# Mutating a nanobody against a Facklamia GntR-type protein

The target was an HTH GntR-type domain-containing protein from Facklamia. The site was mostly helical, with a short loop segment, and mixed hydrophobic side chains with charged and polar ones. Binding was never measured; all structures and outcomes here were computed.

Target sequence: MNFTSNQPIYTQIIEQVKDRIIRGDYPPGYQLPSRRQLAQEWKVNPNTVQKAFKEMEDLAIIVTPPNRPSIVTTDQVCLRQLKNEALVHSLQALCYLVRDLDMDLETVIDQLRQKYQVNKEEIKHVTDSKPK

Starting nanobody, numbered sequentially along the chain: DVQLVESGGGLVQAGGSLGLSCAASGTISDLYTMGWYRQAPGKQREMVATSLDGDIKFYADSAKGRFTISRDNAKNTVYLQMNSLKPEDTAVYYCNYRELGGPFSSQNYWGQGTQVTVSS

Predicted complex (target, then binder):
Amino acid sequence: MNFTSNQPIYTQIIEQVKDRIIRGDYPPGYQLPSRRQLAQEWKVNPNTVQKAFKEMEDLAIIVTPPNRPSIVTTDQVCLRQLKNEALVHSLQALCYLVRDLDMDLETVIDQLRQKYQVNKEEIKHVTDSKPK
Amino acid sequence: DVQLVESGGGLVQAGGSLGLSCAASGTISDLYTMGWYRQAPGKQREMVATSLDGDIKFYADSAKGRFTISRDNAKNTVYLQMNSLKPEDTAVYYCNYRELGGPFSSQNYWGQGTQVTVSS
């Protein structure tokens, strides 16, 4: 695990866990490594890992039952909230970029549609006369 | 740095209503989530309701139909209207402010908490 020096390490731990949840590497109910295991594997202070886990518990993205390992929440509302936050942030970053580069919004939308639909054209085996 | 000022807690009989408010001040992000979490004694803190970008809202199942979150972006203030209160709603309610500076920013700010007690 490589950490940057311009952000708190516990924040970067939380970001990594959130990313793995969103990608599906950590599905609902996934058992996280223990705080000690993470501290050893990622070469970070155990108190930093504790702070990261406490914050994730307070945000309800993980659950720690008494005397049991921490797991990714199974609450679908909390998981949808996390996914929507990531989507909205990505859309806002794109909007800023489009404005900063003085790009035509319709051109950007068309490119987004095209990238999303590339897989469909590869599957069909039929030439569609509509697009040029 | 962000500072949160909560108000509106108290004691109410079952079936009653309370309104909570929380104002954020300081260096406020262009994009942030505000919301309400609660913690009963001996339990883990749980999400009650959050407002993302003012228009996107999430409610815990226990809150749906009874609680309404709203947000005034001009004042950086979030509100929680709690109706049809039940004794199981008794908890310390915490305002949360979360910046979305990166896709998964972990910059959180919490209020001091306000006690809500619902008597039977």

In the starting model, the binder's CDR1 and CDR2 lay along target residues V77 to Y96. CDR3 reached both this stretch and the one from T11 to I22, while the framework covered the area around target D58 and L59. Each trial tested one mutation on the current lead, initially this starting design.

## Trial 1: F58R

The F58R form was predicted to perform worse against the target than the current lead. In CDR2, F58 had rested against target V77, R80, Q81 and N84, whereas the variant could not be placed reliably. Arginine probably sacrificed aromatic packing while bringing a positive charge near target R80.

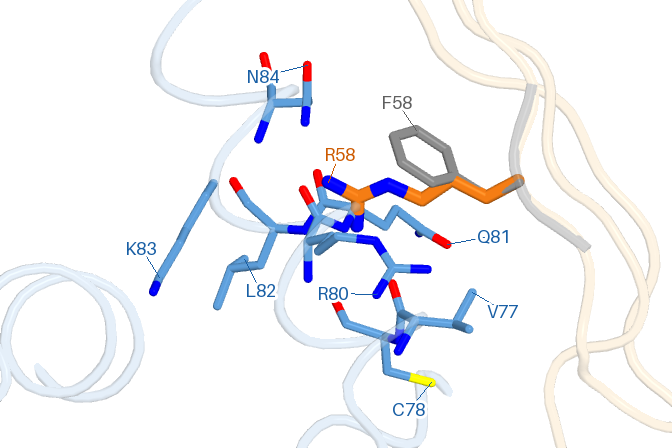
F58R laid onto the earlier pose, with the old side chain gray, the new one orange, and target residues, including V77, R80, Q81 and N84, blue. Each close-up shows one of several predicted models, with close polar atoms joined by dashes; the text goes by what most predictions agree on, which may be fewer bonds.

## Trial 2: L100I

With L100I, the complex was expected to form less readily. The CDR3 leucine had packed against target E85, and its backbone had hydrogen-bonded to target H89. No dependable pose emerged for isoleucine, whose branch next to the backbone may have fitted the loop poorly.

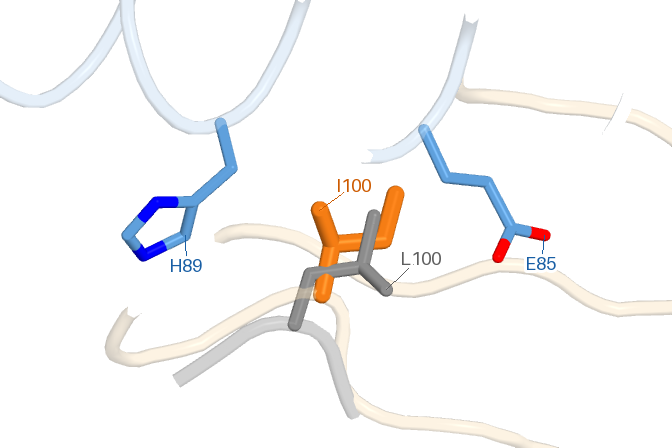
L100I laid onto the earlier pose, beside target E85 and H89.

## Trial 3: L100F

When L100F was introduced, the modelled complex was weaker. Its arrangement was too uncertain to show whether the contacts with target E85 and H89 survived. Since both an isomer of leucine and a larger ring lost ground, shape appeared to matter here beyond hydrophobicity.

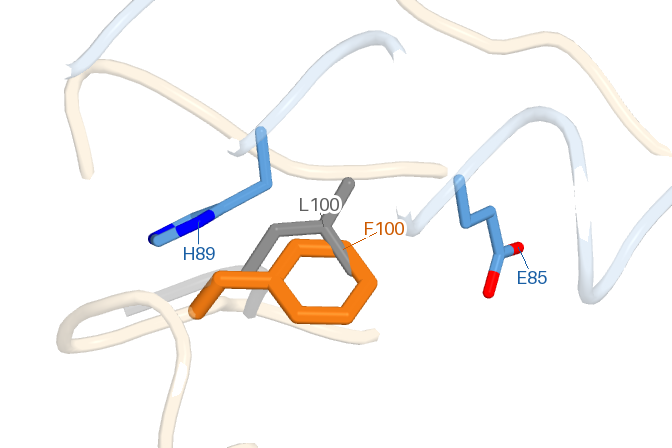
L100F laid onto the earlier pose, beside target E85 and H89.

## Trial 4: N96S

Judged against the current lead, the N96S variant's predicted hold was looser. N96, at the base of CDR3, had only grazed target L59, and the variant had no reliable pose. So marginal a contact did not explain the loss.

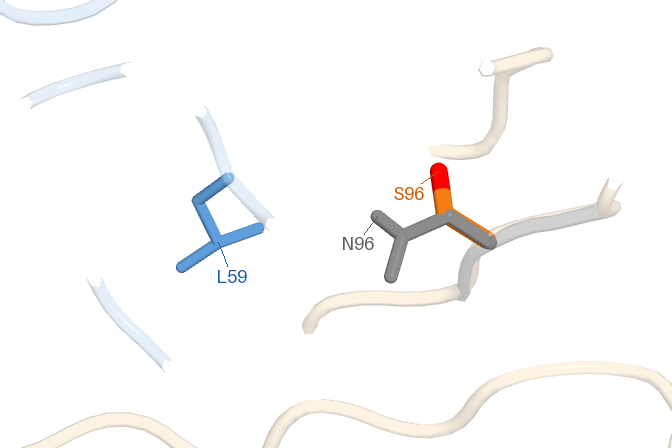
N96S superimposed on the earlier pose, near target L59.

## Trial 5: R98L

R98L left the nanobody a weaker binder in the prediction. R98 in CDR3 had formed a salt bridge with target E85 and leaned on target L59, although it lay near the like-charged target K18. The variant's position was unresolved, but losing the salt bridge plausibly outweighed any relief from repulsion.

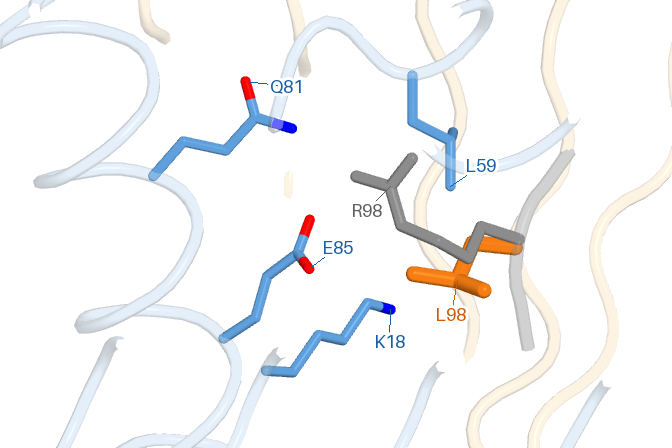
R98L superimposed on the earlier pose, with target K18, L59, Q81 and E85.

## Trial 6: R98K

The R98K form was computed to perform worse than the current lead. Lysine kept the charge but gave no trustworthy pose. Together with R98L, this suggested that pairing with target E85 benefited from arginine's reach and its broad, hydrogen-bonding guanidinium group.

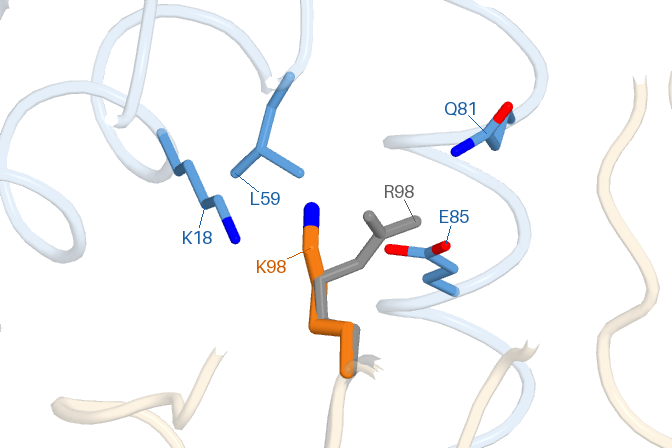
R98K superimposed on the earlier pose, with target K18, L59, Q81 and E85.

## Trial 7: F58V

After F58V, the complex was predicted to form less readily. The phenylalanine's packing along target V77, R80, Q81 and N84 gave way to an uncertain placement. Valine added no charge, so loss of the broad ring was the simplest explanation for both mutations at this position.

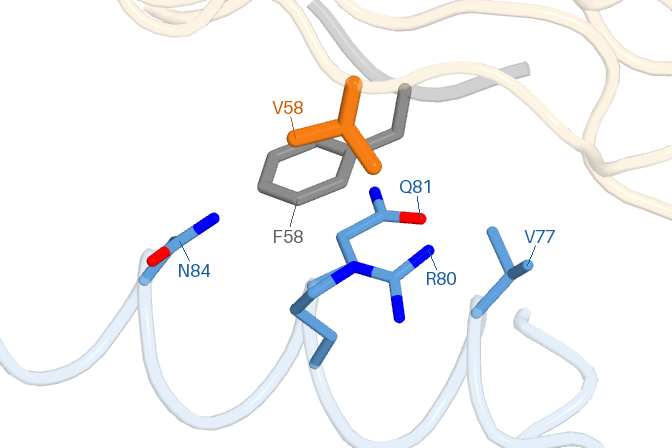
F58V with target V77, R80, Q81 and N84.

## Trial 8: Q107L

When Q107L was introduced, the modelled complex was tighter, and the variant became the current lead. Neither side chain at this CDR3 position touched the target consistently, but binder P103 gained packing against target A86. The benefit may have been indirect, through the conformation of the loop.

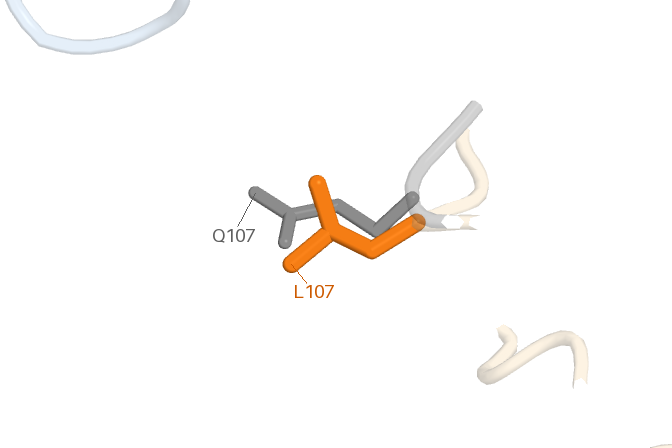
Q107L, with no target residue close enough to be drawn.

## Trial 9: S106F

Compared with the current lead, the S106F variant's predicted hold was far looser. In that lead, S106 of CDR3 had hydrogen-bonded to target K18; the variant could not be positioned with confidence. Phenylalanine removed the hydroxyl and was probably too bulky for the space.

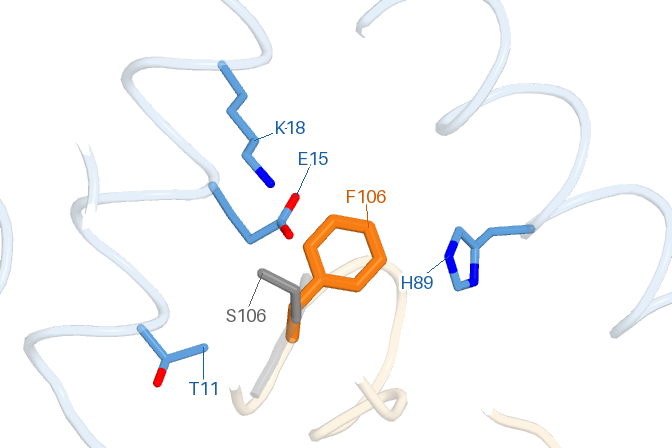
S106F with target T11, E15, K18 and H89.

## Trial 10: L52I

L52I made the nanobody a far stronger predicted binder and was carried forward with Q107L. Both side chains at this CDR2 position packed against target N84, E85 and V88. Elsewhere, binder W110 gained a hydrogen bond to target E55, binder N108 lost its packing on that residue, and binder R98 no longer sat close to target K18. Isoleucine's branching may have seated the binder more favorably, although the unchanged local partners did not explain so large a gain.

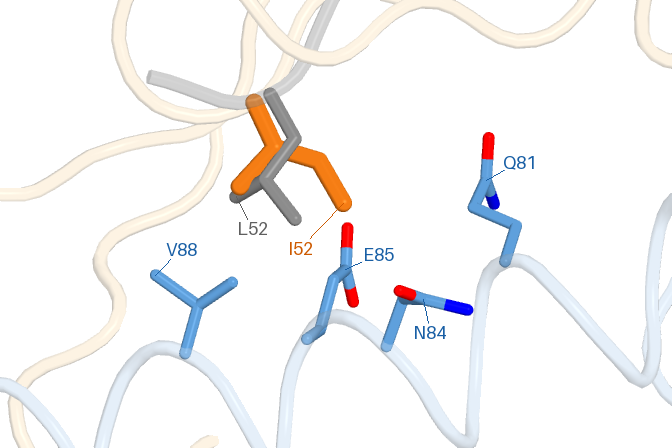
L52I with target Q81, N84, E85 and V88.

## Trial 11: L31R

Against the target, the L31R form was predicted to perform far worse than the current lead. L31 in CDR1 had nestled against target V88, H89 and Q92, and no reliable pose was found with arginine. A long, charged side chain apparently suited this patch less well than a compact hydrophobic one.

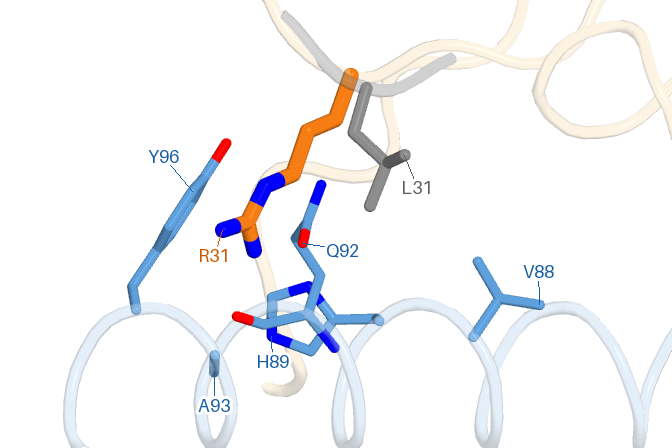
L31R laid onto the earlier pose, with target V88, H89, Q92, A93 and Y96.

## Trial 12: S106T

With S106T, the complex was expected to form about as readily, so the current lead was retained. Its serine now packed against target T11 and I14. Threonine hydrogen-bonded to the backbone of target T11 and touched target I14, E15 and K18, while the backbone of binder G101 gained a hydrogen bond to target H89. A small hydroxyl-bearing residue seemed acceptable, but the added contacts brought no clear advantage.

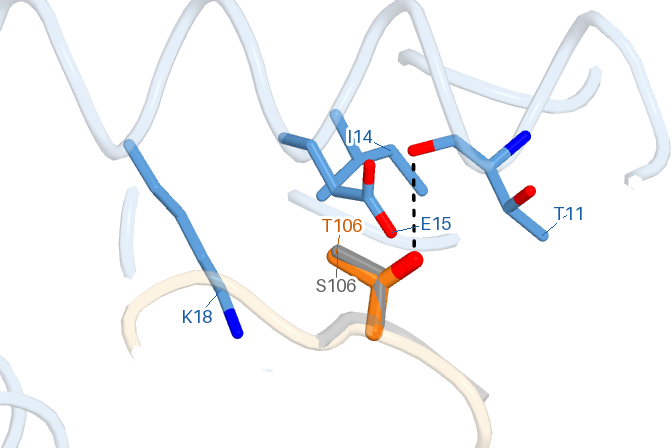
S106T with target T11, I14, E15 and K18.

## Trial 13: I52M

Once I52M was introduced, the computed complex was far weaker. Methionine met target N84, E85 and V88 just as isoleucine had, so the contacts did not account for the drop. Isoleucine's advantage over both leucine and methionine suggested a preference for a less flexible, beta-branched side chain.

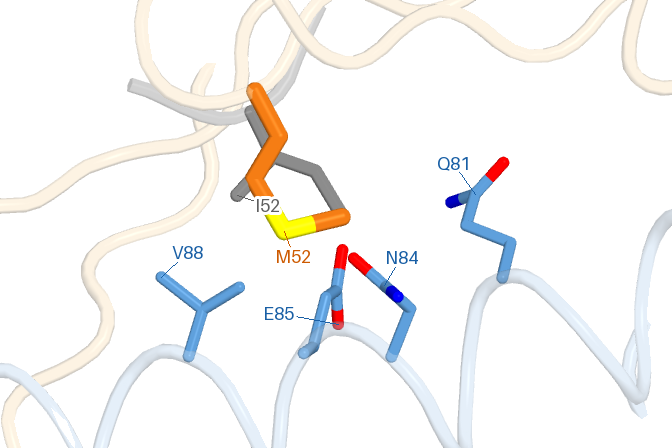
I52M with target Q81, N84, E85 and V88.

## Trial 14: P103F

Judged against the current lead, the P103F variant's modelled hold was looser. The CDR3 proline had sat against target A86 and H89, whereas phenylalanine lay on target D19. Binder S105 gained a hydrogen bond to target Q7, and binder S106 lost its packing on target T11 and I14. These shifts suggested that proline had held the loop in a more favorable arrangement.

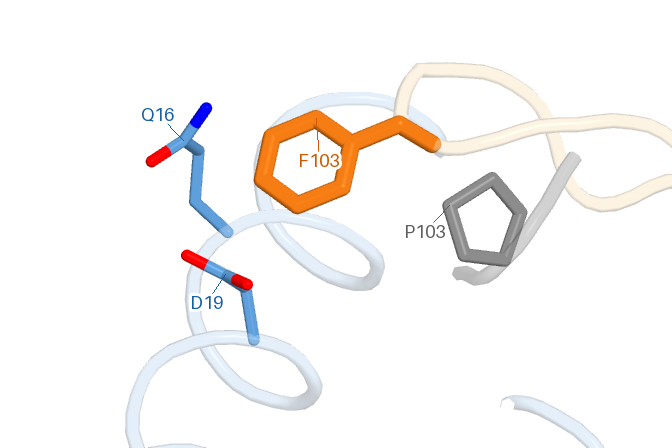
P103F with target Q16 and D19, the old binder laid onto the new pose.

## Trial 15: S106Q

S106Q left the nanobody a far weaker predicted binder. Glutamine packed against target E15 in place of serine's partners, target T11 and I14. With threonine tolerated and phenylalanine also strongly disfavored, size appeared to be the limit here, whether or not the side chain was polar.

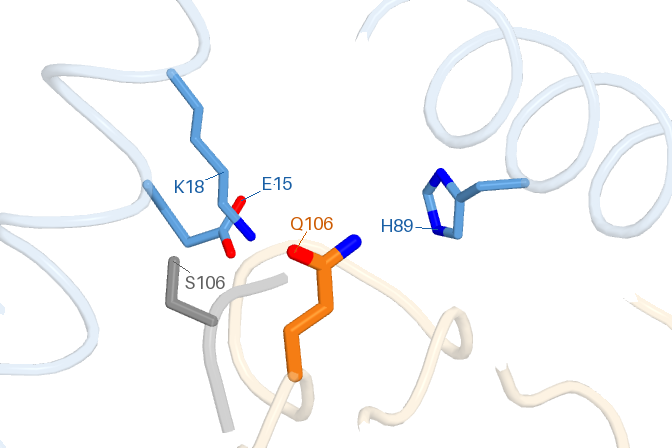
S106Q with target E15, K18 and H89, the old binder laid onto the new pose.

## Trial 16: Y59D

The Y59D form was predicted to perform on a par with the current lead and was not kept. Tyrosine and aspartate at this CDR2 position both merely brushed target V77. Such a peripheral location may have allowed the change in size and charge.

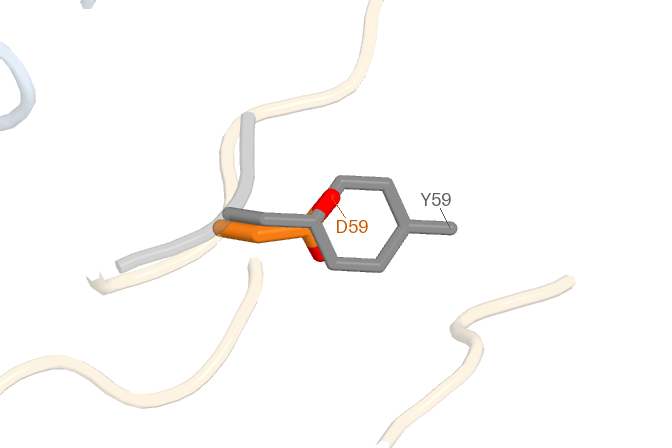
Y59D, with no target residue near enough to be shown.

## Trial 17: L31I

After L31I, the complex was expected to form less readily. Isoleucine kept leucine's contact with target Q92 but lost those with target V88 and H89, and binder W110 lost its hydrogen bond to target E55. Leucine's branch, farther from the backbone, probably spanned this helical surface better.

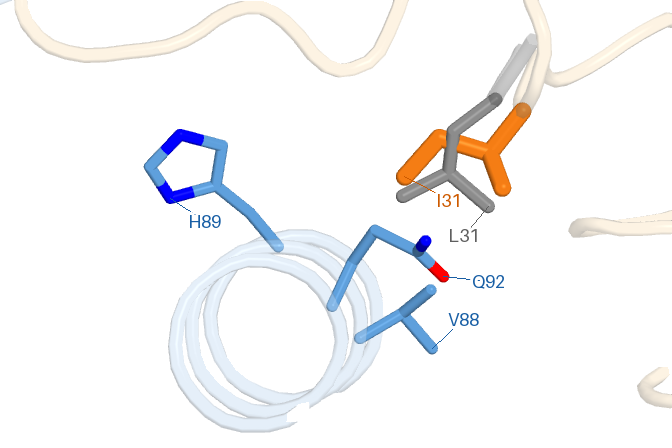
L31I with target V88, H89 and Q92.

## Trial 18: Y59H

When Y59H was introduced, the predicted complex was tighter, and the variant became the current lead. Histidine, like tyrosine, only skimmed target V77. The backbone of binder G101 gained a hydrogen bond to target H89, while binder M47 lost its packing on target C78. The same hydrogen bond had appeared with S106T without an overall benefit, so the contacts left this gain unexplained.

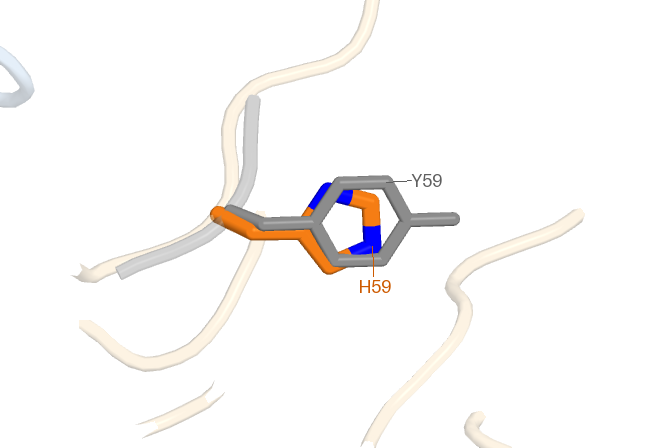
Y59H, with no target residue close enough to be drawn.

## The resulting design

The best design carried L52I, Y59H and Q107L. It was predicted to bind far better than the starting nanobody, and its interface was modelled with confidence.

Final sequence: DVQLVESGGGLVQAGGSLGLSCAASGTISDLYTMGWYRQAPGKQREMVATSIDGDIKFHADSAKGRFTISRDNAKNTVYLQMNSLKPEDTAVYYCNYRELGGPFSSLNYWGQGTQVTVSS

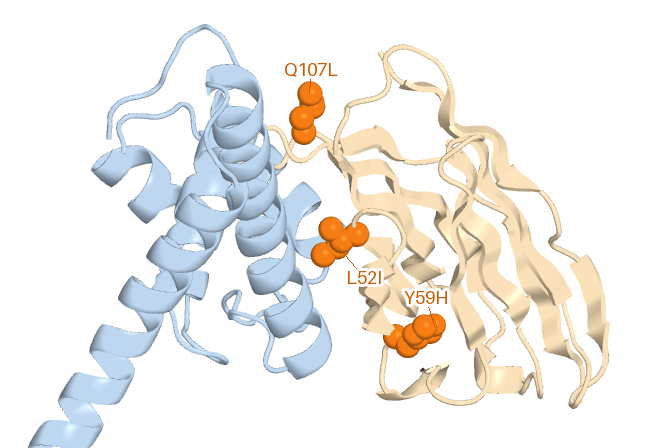
The whole final complex, with the target pale blue, the binder pale orange, and the side chains changed by L52I, Y59H and Q107L as orange spheres.

## What the target wanted from a binder

Along the target's helical stretch from V77 to Q92, the predictions favored hydrophobic binder residues of particular shapes: leucine at 31 and 100, isoleucine at 52 and phenylalanine at 58. Leucine and isoleucine were not interchangeable, and the better isomer depended on the position. In CDR3, the predictions also favored arginine at 98 opposite target E85, proline at 103 against target A86 and H89, and a small residue, serine or threonine, at 106 beside target I14. Binder L107 and H59 helped despite little or no direct contact.

Other modelled contacts were never tested by mutation. They included binder F104 against target E15, K18, D19 and I22, binder D30 and T33 with target Y96 and E85 respectively, and the framework residues Y37, Q44, R45 and W110 along target E55 to T64.

The predictions disfavored arginine in place of binder L31 or F58, a small side chain at 58, methionine at 52, phenylalanine at 100 or 103, and bulk at 106. Even the mild-looking mutations R98K and N96S lowered predicted binding.